The target is a TonB family C-terminal domain-containing protein from Hymenobacter arizonensis, possibly represented here by a single domain. Its binding site combined an exposed loop, the start of a helix and neighbouring strands, offering both hydrophobic and charged side chains.

Target sequence: MPQRSDGGGKGVDTKKVYDIVELMPALPNGNGGQAISTAIQQALVLPNGEKAEGRAQVEFVVDRKGRVRDVKVLQAPSPGVGKALLAAVAKLPHFTPGMQNGETTNVRIRPFVLLAPPR

Starting 90-residue minibinder: MMTARDVLEKFFYRQVKKKAKSDRDFERLKRKVGNFLDWVFVEHTPEEVIRDPNLVRKIVESFITVFGMKESDISEKDIEELISELRKLA

The binder met this site mainly through its second helix, with help from the third and fourth. All structures and shifts in binding described here were computed, and none was checked experimentally. Each step changed binder residues in the best design so far and was judged against that design.

## Step 1: Lys32Glu + Phe41Ile + Glu48Tyr

Lys32 and Glu48 formed salt bridges with target Glu22 and Arg55, respectively, while Phe41 grazed target Phe112. The variant was predicted to bind worse, and no reliable placement emerged. Removing both charge pairs, and putting an acid opposite Glu22, may have destabilized the complex.

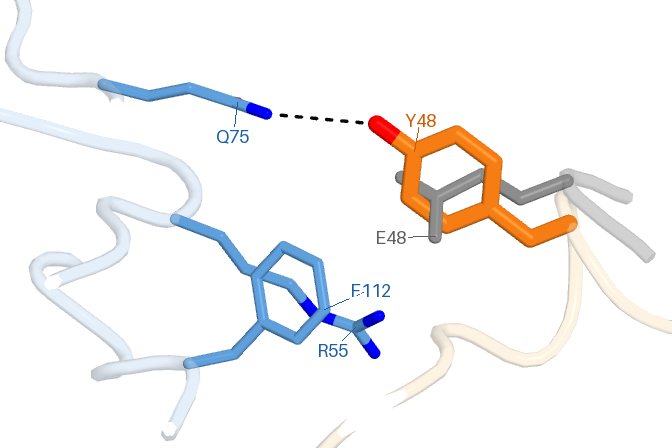
Glu48Tyr near target Arg55, Gln75 and Phe112, with the old side chain gray, the new one orange and target residues blue. Throughout, dashed lines are the polar contacts of just the one model drawn; the description keeps to bonds found in a majority of the models.

## Step 2: Phe41Met + Glu43Leu

Beside the lightly engaged Phe41, Glu43 lay against target Ile109 and Arg110, making a salt bridge and a backbone hydrogen bond with the arginine. Predicted binding was essentially unchanged, so the starting design stayed. The binder shifted, bringing Leu43 onto target Ile20 and leaving Met41 without a lasting partner. New hydrophobic contact may have offset the lost polar bonds.

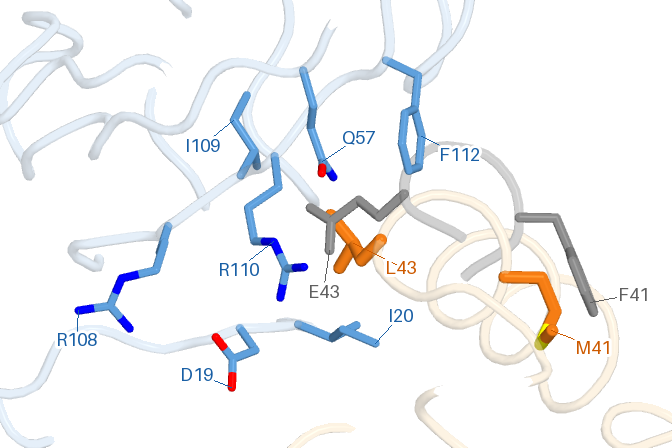
Glu43Leu + Phe41Met with target Ile20, Ile109, Arg110 and Phe112.

## Step 3: Glu43Gly + Lys58Arg

Glu43 was paired with target Arg110, whereas Lys58, in helix 4, had no consistent partner. This variant was far more likely to bind, by the model, and both changes were carried forward.

The binder repositioned. Gly43 made a backbone hydrogen bond to target Gln57, Val40 reached target Ile20, and Glu61 paired with target Lys16. Arg58 sat near the like-charged Arg110. Removing a side chain plausibly let helix 2 settle closer, although neither change was tested alone.

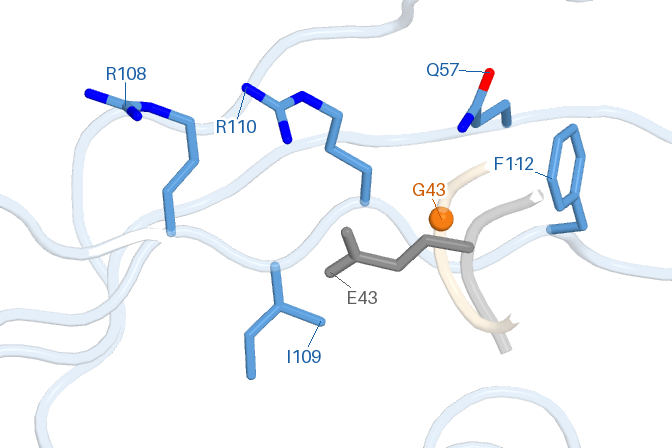
Glu43Gly with target Gln57, Ile109 and Arg110.

## Step 4: Val42Phe + Ser62Asp + Thr65Ile

Val42 rested on target Gly33 and Ser62 on target Ile20. Thr65 touched target Tyr18 and Gln100, with a backbone hydrogen bond to the latter. Together, the changes were expected to reduce affinity. Phe42 additionally reached target Ile36 and Pro111, and Ile65 kept only the hydrogen bond. Asp62 landed near target Asp19, where repulsion may have outweighed any gain.

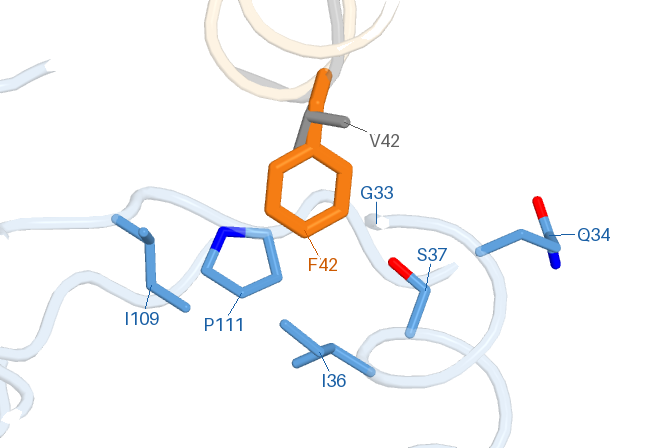
Val42Phe with target Gly33, Ile36 and Pro111.

## Step 5: Lys32Arg + Thr45Ser

Lys32 paired with target Glu22, and Thr45, in the loop after helix 2, leaned on target Phe112. Predicted binding was reduced. Arg32 only brushed Glu22, and Ser45 skimmed target Arg55 and Phe112. Even conservative swaps can loosen contacts: serine lacks the methyl group that probably helped threonine meet the aromatic ring.

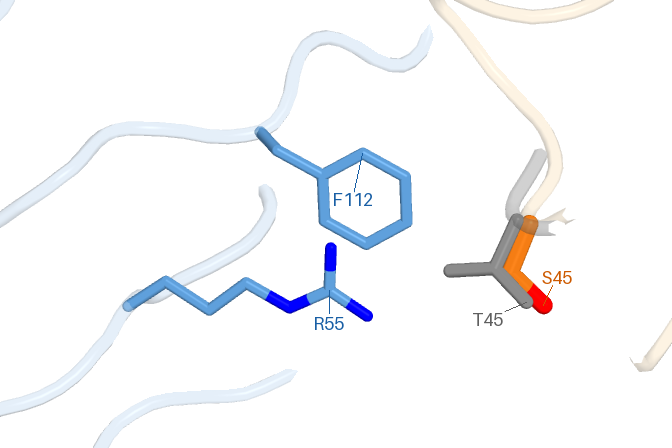
Thr45Ser with target Arg55 and Phe112.

## Step 6: Trp39Gln + Thr45Asp + Glu61Arg

Trp39, in helix 2, covered target Ile20, Met24, Gly32, Gly33 and Ile36. Thr45 met target Phe112, and Glu61 paired with target Lys16. The variant was predicted to bind much worse, with no dependable arrangement. Glutamine probably could not replace the broad ring on this nonpolar patch, though either new charge could also have hurt.

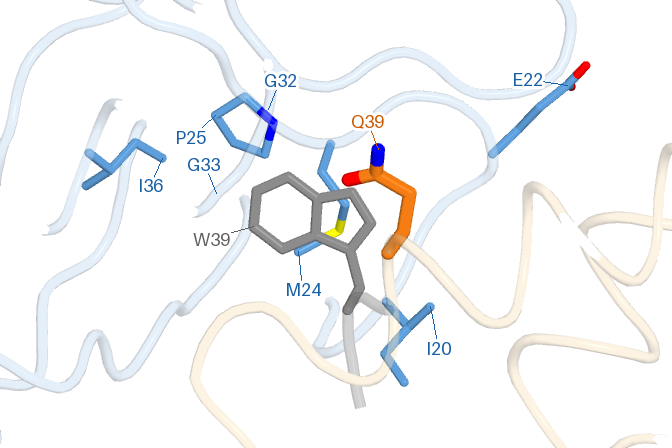
Trp39Gln with target Ile20, Met24, Gly32, Gly33 and Ile36.

## Step 7: Val40Ser + Glu61Ile + Val66Ile

Both valines contacted target Ile20, with Val66 also reaching target Val21, while Glu61 bridged to target Lys16. Predicted binding fell sharply, and the binder's position became uncertain. Disturbed packing around Ile20 was a possible cause, as was the missing charge pair.

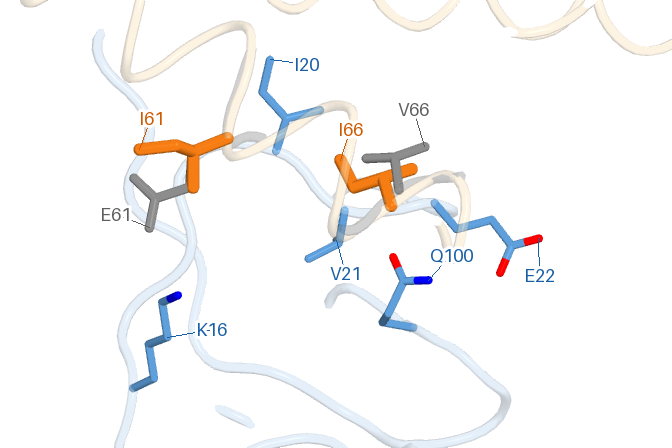
Val66Ile + Glu61Ile, overlaid on the earlier design's pose, with target Lys16, Ile20 and Val21.

## Step 8: Arg58Met + Val66Leu

Arg58 lay near target Arg110, and Val66 sat against target Ile20 and Val21. By the model, the variant was much less likely to bind, and it could not be placed reliably. Removing a like charge should in principle help, so leucine may have fitted poorly, or Arg58 had a less obvious role.

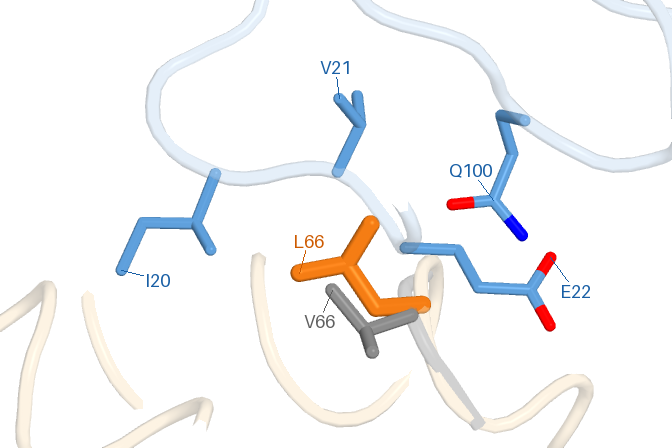
Val66Leu, overlaid on the earlier design's pose, with target Ile20 and Val21.

## Step 9: Met1Ser + Val42Phe + Thr65Ile

Met1 had no regular target contact, Val42 touched target Gly33, and Thr65 met target Tyr18 and Gln100. The combination was expected to enhance affinity and became the best design so far.

Phe42 spread across target Gly33, Ile36 and Pro111, Ile65 preserved the threonine's contacts, and Ser1 remained unengaged. Glu48 gained a salt bridge to target Arg110, while Glu61 lost its own. Broader hydrophobic coverage probably helped. Step 4 shared the changes at 42 and 65, which pointed to Ser62Asp as the likely liability there.

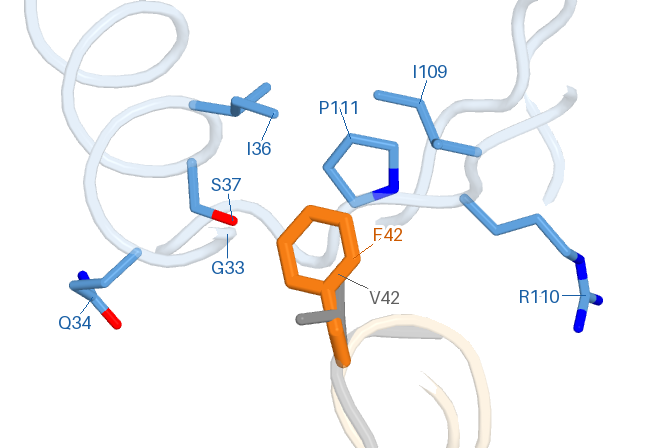
Val42Phe with target Gly33, Ile36, Arg110 and Pro111.

## Step 10: Lys32Met + Glu48Arg

Lys32 and Glu48 were paired with target Glu22 and Arg110, respectively. Predicted binding stayed about the same, and the changes were not kept. Neither new residue held a contact, and binder Gly43 and His44 lost their hydrogen bonds to Arg110. These polar links perhaps added little, since water competes for such groups.

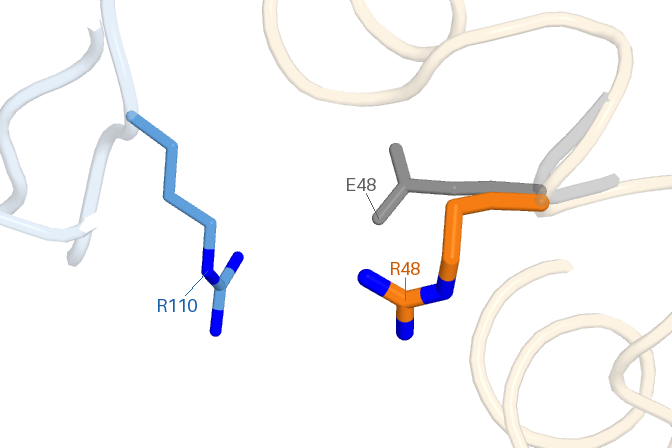
Glu48Arg with target Arg110.

## Step 11: Phe36Arg + Val40Ile + Val66Ala

All the original residues, from helices 2 and 4, converged on target Ile20, and Val66 also met target Val21. A large drop in affinity was predicted. Arg36 and Ile40 still touched Ile20, and Arg36 hydrogen-bonded to the backbone of target Val21 and Glu22, but Ala66 merely grazed target Gln100. The new bonds apparently could not compensate for a thinner hydrophobic cluster.

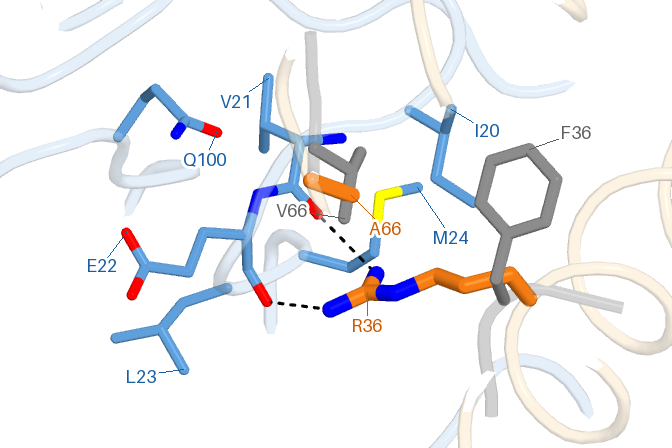
Phe36Arg + Val66Ala with target Ile20, Val21, Glu22 and Gln100.

## Step 12: Lys32Glu + Gly43Arg

Lys32 paired with target Glu22, and the Gly43 backbone bonded to target Gln57 and Arg110. Predicted binding was greatly reduced. Glu32 found no partner. Arg43 formed a salt bridge with target Asp19 but approached target Arg108 and Arg110, and binder His44 and Glu48 lost contacts with Arg110. Bulk and positive charge probably suited this spot poorly.

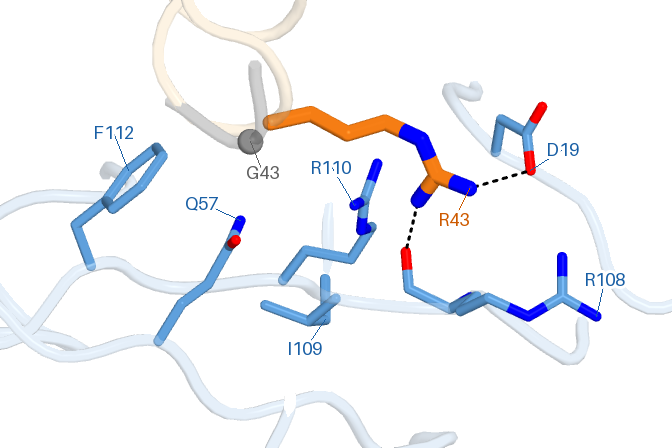
Gly43Arg with target Asp19, Gln57, Arg108 and Arg110.

## Step 13: Phe36Arg + Ile65Gln

Phe36 lay on target Ile20, and Ile65 on target Tyr18 and Gln100. These changes were expected to reduce affinity greatly. Arg36 bonded only to the backbone of target Glu22, Gln65 scarcely reached its neighbours, and binder Trp39 slipped off Ile20. Long polar side chains seemed poor substitutes for nonpolar packing along this loop.

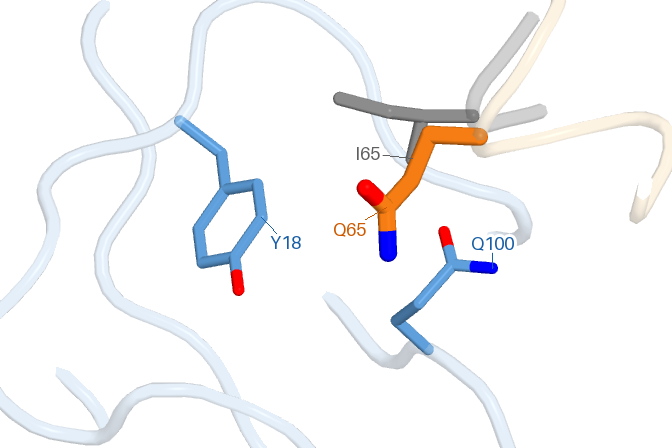
Ile65Gln with target Tyr18 and Gln100.

## Step 14: Lys32Asn + Phe42Trp + Gly43Ala

Lys32 bridged to target Glu22, Phe42 covered target Gly33, Ile36 and Pro111, and Gly43 bonded to target Gln57 and Arg110. Predicted binding was roughly level, so the step 9 design remained.

Trp42 extended to target Ile109, Arg110 and Phe112 and hydrogen-bonded to target Gly33 and Ser37. Ala43 kept the backbone bonds. Asn32 was unengaged, however, and binder Thr45 left Phe112, so gains and losses may have cancelled.

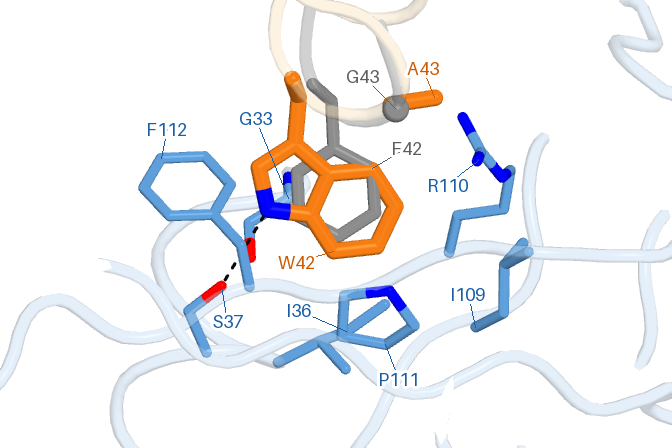
Phe42Trp + Gly43Ala with target Gly33, Ile36, Ser37, Arg110 and Pro111.

## Step 15: Lys32His + Gly43Tyr + Val66Ile

Lys32 engaged target Glu22, Gly43 bonded to target Gln57 and Arg110, and Val66 met target Ile20 and Val21. The model rated this variant far less likely to bind. His32 had no stable partner, and Ile66 retained valine's contacts. Tyr43 lay on target Ile109 and Arg110 without the Gln57 bond, suggesting that its ring hindered close approach.

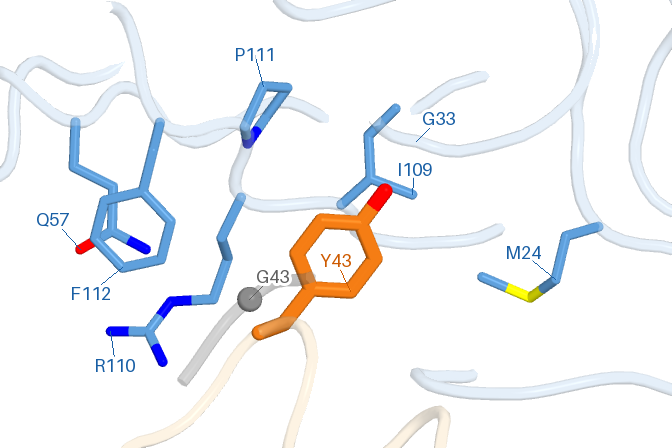
Gly43Tyr with target Gln57, Ile109 and Arg110.

## Step 16: Trp39Phe + Val40Ile + Arg58Gln

Trp39 spanned target Ile20, Met24, Gly32 and Gly33, Val40 touched Ile20, and Arg58 by now formed a salt bridge with target Asp19. Predicted binding was far weaker, with no trustworthy placement. A smaller ring may have underfilled the patch, but the other changes could share responsibility.

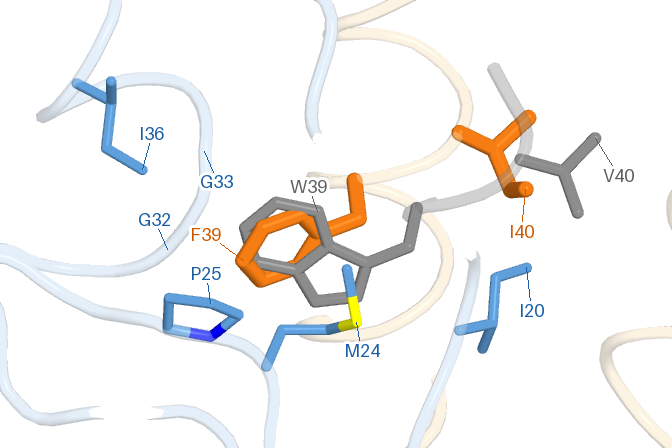
Trp39Phe + Val40Ile with target Ile20, Met24, Gly32 and Gly33.

## Step 17: Val40Leu + Phe42Leu + Glu48Pro

Val40 contacted target Ile20, Phe42 reached target Gly33, Ile36 and Pro111, and Glu48 paired with target Arg110. The variant was predicted to bind far worse. Leu40 stayed on Ile20, but binder Trp39 lost it, Leu42 kept only Gly33, and Pro48 had no partner. Reduced coverage was a likely cause, and proline may also have disturbed helix 3.

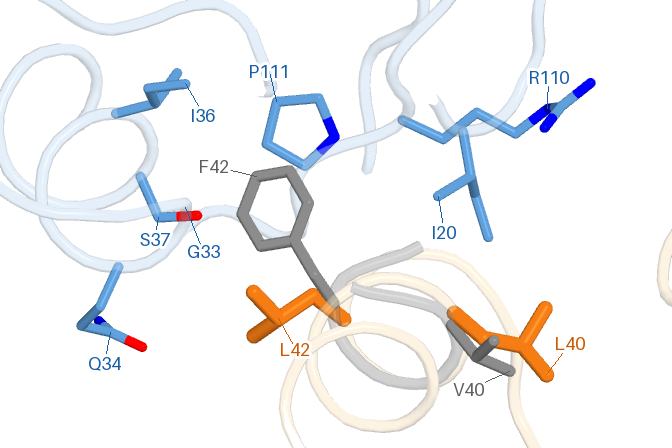
Phe42Leu + Val40Leu with target Ile20, Gly33, Ile36 and Pro111.

## What the target wants

The best design overall came from step 9 and carried Met1Ser + Val42Phe + Glu43Gly + Lys58Arg + Thr65Ile. It was predicted to bind far better than the starting design, with a confidently modelled interface.

Final sequence: SMTARDVLEKFFYRQVKKKAKSDRDFERLKRKVGNFLDWVFFGHTPEEVIRDPNLVRRIVESFIIVFGMKESDISEKDIEELISELRKLA

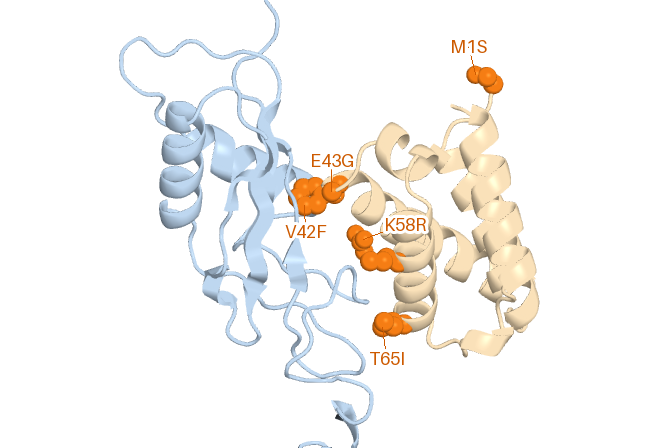
The final complex, with the target pale blue, the binder pale orange and side chains that differ from the start as orange spheres.

The predictions favored a hydrophobic cluster around target Ile20, built from binder Phe36, Trp39, Val40 and Val66, with Ile65 against target Tyr18 and Gln100. Shape appeared to matter, since even similar replacements at 39, 40 and 66 occurred only in variants predicted to bind much worse, though always alongside other changes.

They also favored an aromatic ring at binder position 42 over target Gly33, Ile36 and Pro111, and glycine or possibly alanine at 43, leaving the backbone free to meet target Gln57 and Arg110. Binder Thr45 on target Phe112 and Arg58 opposite target Asp19 completed the fit, while the salt bridges from binder Lys32 and Glu48 looked dispensable. The choices to avoid, by the model, were arginine or tyrosine at 43, an acid at 62 beside target Asp19, and long polar side chains at 36, 39 or 65.